The site on this target, a SnoaL-like domain-containing protein from unclassified Gammaproteobacteria, posed a problem of mixed chemistry. Its strands and adjoining loops presented nonpolar side chains alongside acidic and basic ones, so a binder had to cover greasy surface while leaving nearby charges either partnered or in water. All structures and binding outcomes here were computed, and none was measured in an assay.

Target sequence: MKSIVVFFLIGLVSASTWAEDSQNIKELYKRWAEAVEEADIDSYVSVLHPQVKLMPPQSDPFEGKEQYRKFLEPVFSSAVYRIDVEVEPEIELIGDVALAEYEYVIHIDLKDGKDSIDQEGALTASRNHNVYFDVLVRGSSGKWEVYRHTWRSK

Starting minibinder, 92 residues: GHDDDDDDSDGQILLLMMLIMQVLDDAAANSPPPPGDDDDDSEQREELIIKVLDLLMELQRLLSSSDDEEDEEAFQEVRGDVRARLRRLVAS

Here is the predicted structure of the unmutated complex.
């Protein structure tokens, strides 16, 4: 009788690697972009850390998931967003913190019967080229979450 | 009359750059030896990294009111240097 199963499983299960963490974060960005295009606020805020700060270049930061959910409600009720990825997210891991840099072109189409997005701070142009710089943290469960979300117009 | 302008954004930018570099220099001087499984050092390092990144993002916000190409290039150099220092801190 040989006790080979335990050593085999230990040898195959290693700590989370840089490549695995980078892949998990890239999948997070895919889900996040899909949430934007589907106007799925629950999915959107699910990628955010509870103490997230979202920092538009020309307005006060949004603090926390619930403040941003309230911001998104009139935005997604008024408009449809489409995302063209100009630069795919480039991920850098620094311990349990990650940095992501990427560029999207956001196309905003107003829904039928809407003249504008009635929300202070919402993007006003139909085409927006944004450069993003994000900080993500890994929680104790190993789940990556967006902790800081910043951008500027290009 | 003489008016002093307390809203000197150039002074705020310089102060913030100096603060970022001071925090990083202090962290490099206090790098702990590698303990076996001491999670307190990992949590302290994470807090430091986040603090530095928060300061860097505030610097970016101050600079975003400028359309000056030299300011953008300077910011990118600072960001690159900060990220390199953070990578060394984690690797040590």
């Amino acid at each position: 009788m040989k006790s080979i199963v335990v050593f085999f499983l230990i040898g195959l299960v290693s700590a989370s690697t840089w490549a695995e963490d980078s892949q998990n974060i890239k999948e997070l960005y895919k889900r996040w972009a899909e949430a934007v295009e589907e106007a799925d606020i629950d999915s959107y805020v699910s990628v955010l850390h509870p103490q997230v700060k979202l920092m538009p270049p020309q307005s006060d930061p949004f603090e926390g998931k619930e403040q941003y959910r309230k911001f998104l409600e009139p935005v997604f009720s008024s408009a449809v967003y489409r995302i063209d990825v100009e630069v795919e997210p480039e991920i850098e891991l620094i311990g349990d913190v990650a940095l992501a840099e990427y560029e999207y072109v956001i196309h905003i189409d107003l829904k039928d019967g809407k003249d504008s997005i009635d929300q202070e701070g919402a993007l006003t142009a139909s085409r927006n080229h944004n450069v993003y710089f994000d900080v993500l943290v890994r929680g104790s469960s190993g789940k990556w979450e967006v902790y800081r979300h910043t951008w500027r117009s290009k | 009359g003489h008016d002093d302008d307390d809203d000197d954004s150039d002074g705020q930018i310089l102060l913030l750059m100096m603060l970022i570099m001071q925090v990083l220099d202090d962290a490099a001087a206090n790098s702990p030896p590698p303990p076996g499984d001491d999670d307190d050092d990992s949590e302290q390092r994470e807090e430091l990294i986040i603090k530095v990144l928060d300061l860097l993002m505030e610097l970016q916000r101050l600079l975003s009111s400028s359309d000056d190409e030299e300011d953008e290039e300077a910011f990118q150099e600072v960001r690159g240097d900060v990220r390199a220092r953070l990578r060394r801190l984690v690797a040590s």

The starting design met the target with its second and third helices. Helix 2 lay across the target's Val97, Phe133, Val135, Val137 and Tyr147, while helix 3 touched Ile94 and formed salt bridges with Glu92, Glu101 and Arg152. At each step, a script made replacements in the baseline, the best design up to that point, and the variant was compared with it.

Step 1 combined I50S and L86V, which were predicted to impair binding severely. The binder's Ile50 had rested against the target's Val137 and Tyr147, and its Leu86 against Ile94. The variant could not be placed reliably on the target. A small polar serine and a shorter valine probably left nonpolar surface uncovered, though their separate effects were unknown. Both were discarded.

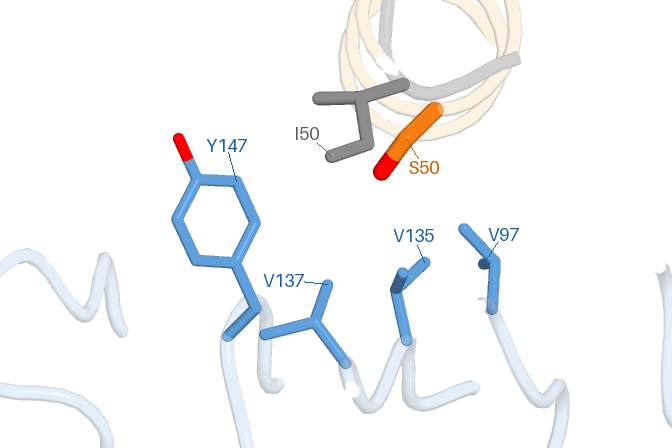
I50S near the target's Val137 and Tyr147, with the variant laid onto the earlier pose, the old side chain gray, the new one orange and target residues blue. Here and below, any dashes link polar atoms that lie close in one sampled model; the text counts only contacts that most of the models share.

In step 2, Q60F was predicted to improve binding greatly. The binder's Gln60, on helix 2, had only grazed the target's Phe133, Thr150 and Arg152. Phenylalanine packed against these and also reached Val131 and Trp151, suggesting that a broad nonpolar ring filled space the amide had used poorly. Elsewhere, some contacts shifted: the binder's Ile49 gained the target's Ile94, while its Leu53 lost Leu99. This variant became the baseline.

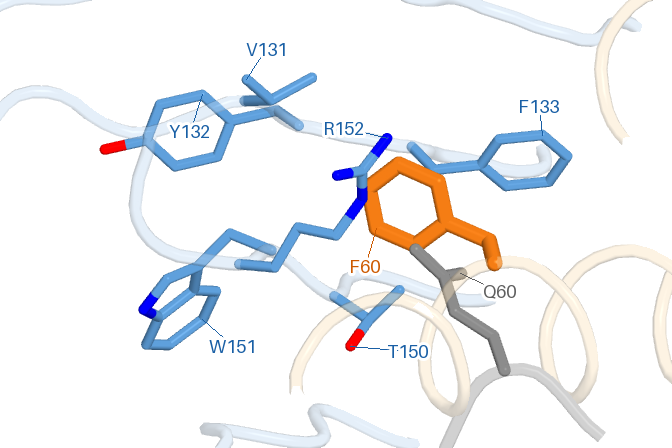
Q60F with the target's Val131, Phe133, Thr150, Trp151 and Arg152.

R87Q, in step 3, left predicted binding about the same. On helix 3, the binder's Arg87 had formed a salt bridge with the target's Glu92, whereas glutamine hydrogen-bonded to the backbone of Leu93. One polar contact may have compensated for the other. The baseline kept its arginine.

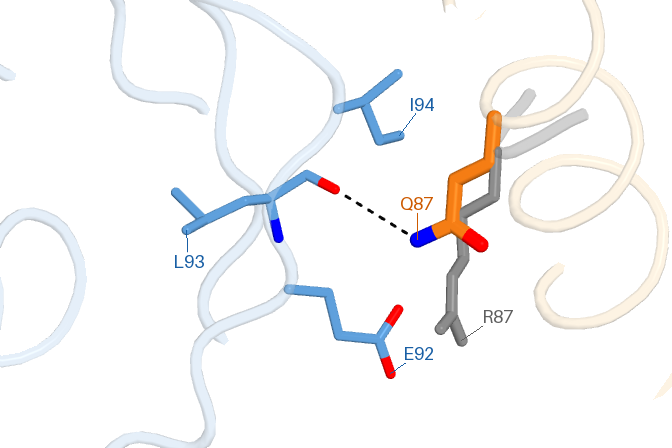
R87Q with the target's Glu92, Leu93 and Ile94.

With F60L and E72D, the step 4 variant was predicted to bind far more weakly, and its position on the target was uncertain. Leucine offered less surface than the binder's Phe60 had laid against the target's Phe133 and Trp151. Aspartate kept the charge of the binder's Glu72 but shortened its reach toward the target's Arg152. Either could have been responsible, and neither was kept.

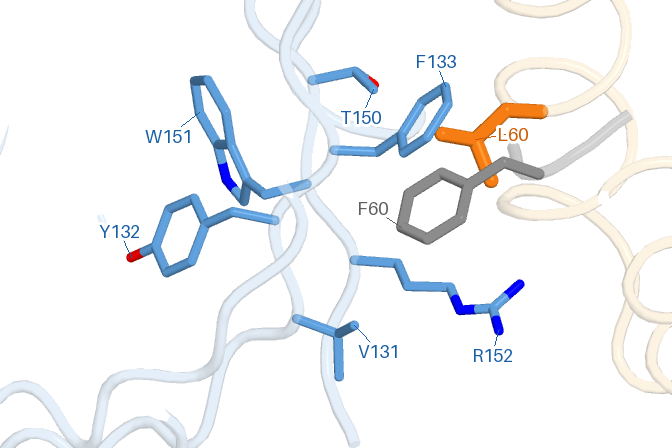
F60L with the target's Val131, Phe133, Trp151 and Arg152.

Step 5 brought E46S, I49M and L53W together, and they were predicted to impair binding sharply. Along helix 2, Glu46 had touched the target's Val97, Ile49 had covered Ile94 and Val97, and Leu53 had sat on Val135. No dependable arrangement of the complex emerged. Tryptophan may have been too bulky against the strands, but the other replacements could also have contributed. The baseline stood.

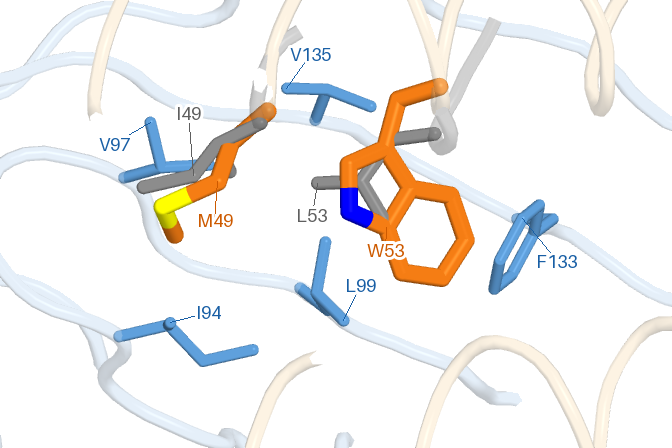
L53W and I49M with the target's Ile94, Val97, Leu99 and Val135.

Step 6 tried E46R alone, with little change in predicted binding. The binder's side chain gave up its packing on the target's Val97 and formed a salt bridge with Asp96, in a loop. The charges were complementary, but such pairs often gain little over being solvated. It was not adopted at this step.

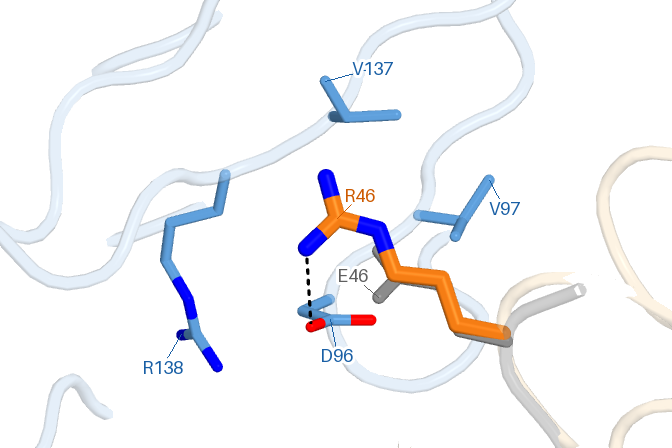
E46R with the target's Asp96, Val97 and Arg138.

The step 7 variant, carrying M57F, R87Y and V90Y, was predicted to bind much more weakly. The binder's Met57 had nestled among target residues including Met55, Phe133, Arg148 and Thr150. Its Arg87 had paired with Glu92, and its Val90 had touched Ile94 and Gly95. Rigid aromatic rings may have crowded these places, but without a trustworthy model of the complex, no clash could be located. The set was dropped.

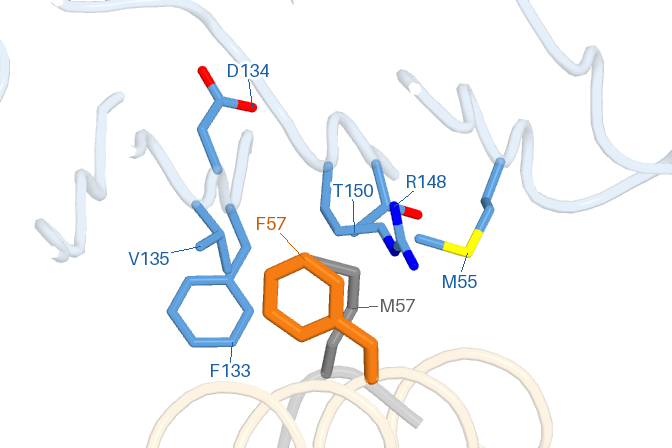
M57F with the target's Met55, Phe133, Arg148 and Thr150.

I49R, D54K and R61L, in step 8, were predicted to impair binding heavily and left the binder without a well-defined placement. Arginine put a charge where the binder's Ile49 had covered the target's Ile94 and Val97. Lysine replaced the acidic partner of the target's Arg148 with a like charge, and leucine could not reproduce the hydrogen bond from the binder's Arg61 to the target's Thr150. Each was a plausible cause, and none was retained.

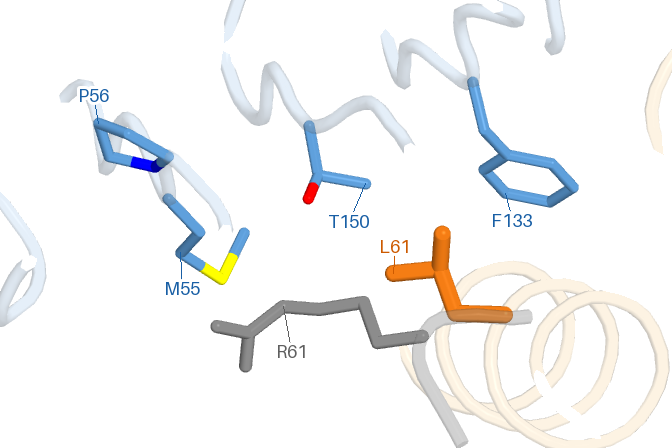
R61L near the target's Met55, Pro56 and Thr150, with the variant laid onto the earlier pose.

In step 9, E46R, M57A and R79K were together predicted to improve binding. The binder's Arg46 touched the target's Asp96 and hydrogen-bonded to the backbone of Arg138. Ala57 kept only Phe133 among the methionine's target contacts, and Lys79 preserved the salt bridge to the target's Glu101. The binder's Arg61 also shifted from the target's Thr150 toward Ser59 and Pro61. A smaller residue at position 57 may have let helix 2 settle, but the contacts did not clearly explain the gain. Although E46R alone had made little difference, no single replacement could be credited. All three entered the baseline.

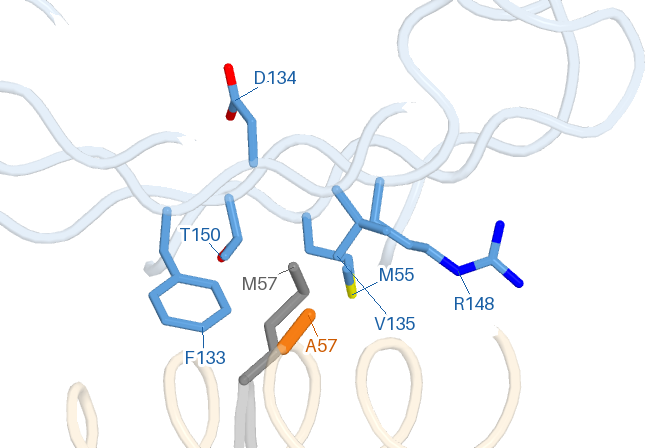
M57A with the target's Met55, Phe133, Arg148 and Thr150.

Step 10 paired D54A with R61N, and the variant was predicted to bind more tightly. The binder's Ala54 still touched the target's Arg148, without the salt bridge. Asn61 hydrogen-bonded to the target's Thr150 and the backbone of Met55 and Pro56, replacing arginine's bond to the Ser59 backbone. Nearby, the binder's Ser64 gained backbone hydrogen bonds with the target's Gln58. A short amide may have suited this edge of the site better than a long cation, though the two replacements were not tested separately. Both were carried forward.

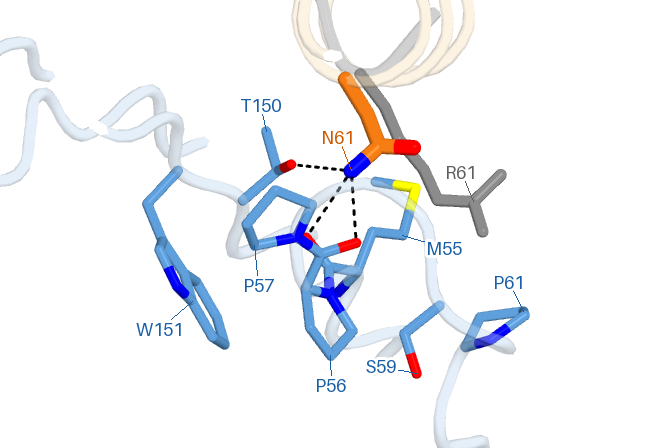
R61N with the target's Met55, Pro56, Ser59 and Thr150.

A84G made no appreciable difference to predicted binding in step 11. Neither alanine nor glycine at this helix 3 position was in lasting contact with the target, and the baseline was unchanged.

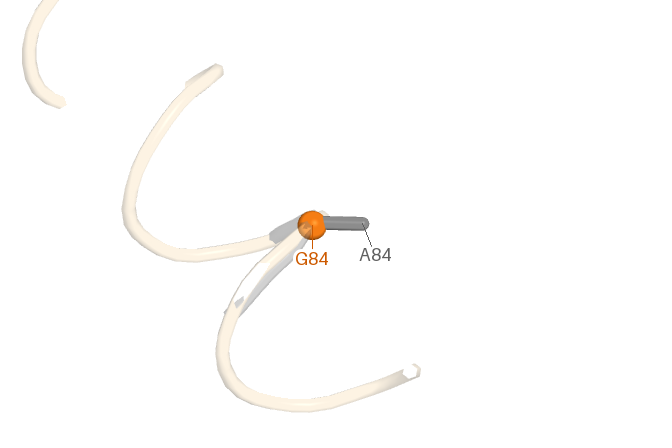
A84G, with no target residue close enough to be drawn.

Step 12 introduced F75L and L86I, which were predicted to impair binding. The binder's Phe75 had packed against the target's Phe133, whereas leucine merely brushed Arg152. Ile86 still reached the target's Ile94, but the binder's Val90 lost its contact there. Losing the aromatic pairing was a plausible cause, although isoleucine's branching could also have disturbed helix 3. Neither was kept.

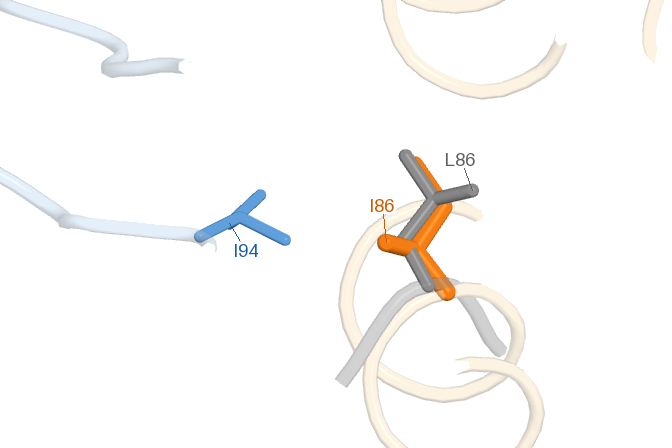
L86I with the target's Ile94.

For E58D, in step 13, predicted binding was essentially unchanged. The binder's shorter aspartate kept the salt bridge with the target's Lys53 but no longer touched Met55, suggesting that this packing mattered little. Glutamate stayed in the baseline.

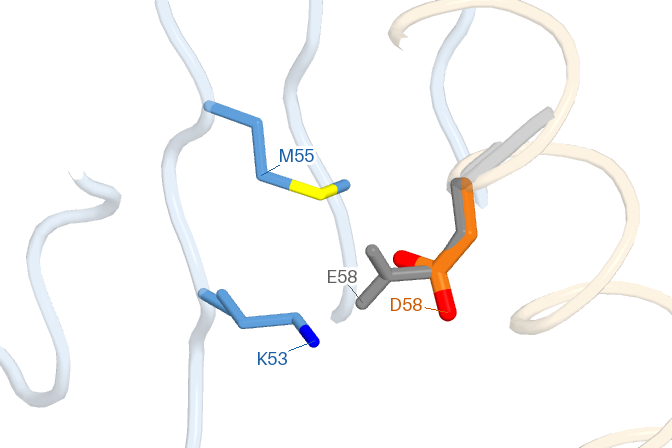
E58D with the target's Lys53 and Met55.

Step 14 combined S31V with R87Q, and predicted binding held roughly steady. The binder's position 31, in a loop, had no persistent target contact with either residue. Gln87 exchanged the salt bridge for hydrogen bonds to the target's Glu92 and the Leu93 backbone. The pair was not adopted.

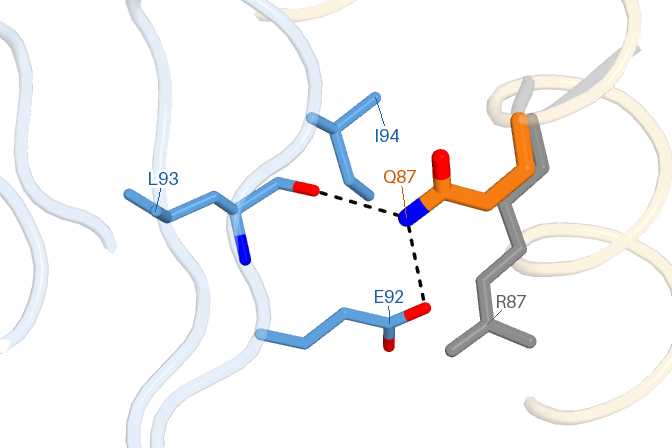
R87Q with the target's Glu92, Leu93 and Ile94.

In step 15, R87Q by itself was predicted to bind about as tightly as the baseline. Glutamine made the same hydrogen bonds, and the binder's Leu53 gained contact with the target's Ile94. A neutral polar residue apparently served as well as arginine, which remained in place.

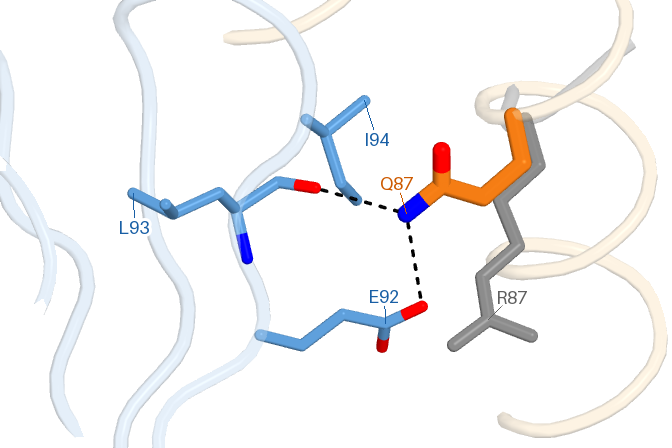
R87Q on its own, beside the target's Glu92 and Leu93.

L15G and R83V, in step 16, had little effect on predicted binding. The binder's position 15, on helix 1, did not engage the target. Val83 lost arginine's salt bridge and only skimmed the target's Glu92, Ile94 and Leu99. The binder's Arg87, already paired with Glu92, gained a hydrogen bond to the Leu93 backbone and may have compensated. The baseline was retained.

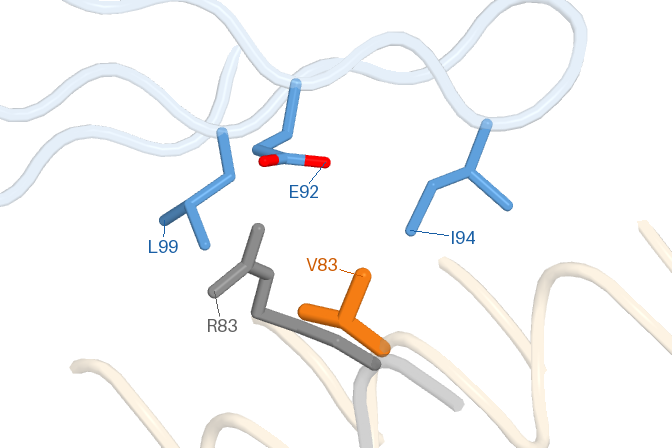
R83V with the target's Glu92, Ile94 and Leu99.

The best design overall was the step 10 variant, carrying E46R, D54A, M57A, Q60F, R61N and R79K. It was predicted to bind far more tightly than the starting design, with a confidently modelled interface.

Its sequence: GHDDDDDDSDGQILLLMMLIMQVLDDAAANSPPPPGDDDDDSEQRRELIIKVLALLAELFNLLSSSDDEEDEEAFQEVKGDVRARLRRLVAS

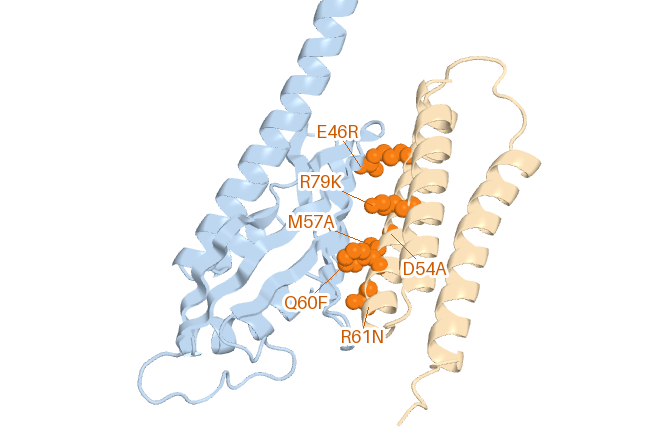
The final complex, with the target pale blue, the binder pale orange and side chains that differ from the start as orange spheres.

The predictions most clearly favored phenylalanine at binder position 60, against the target's Val131, Phe133, Thr150, Trp151 and Arg152. Around it, evidence from combined replacements favored Phe75 on the target's Phe133, small residues at binder positions 54 and 57, and a short hydrogen-bonding amide at 61. The binder's aliphatic Ile49, Ile50, Leu53, Leu86 and Val90 covered the target's nonpolar stretch of Ile94, Val97, Val135, Val137 and Tyr147.

The best design also matched charges, pairing its Arg46, Glu58, Glu72 and Lys79 with the target's Asp96, Lys53, Arg152 and Glu101, respectively. Salt bridges from binder positions 54, 83 and 87 appeared dispensable. The predictions disfavored combinations that shrank the nonpolar contact residues at 50, 60, 75 or 86, put charge at 49 and a cation opposite the target's Arg148, or introduced large rings at 53, 57, 87 or 90, although none of those liabilities was tested alone.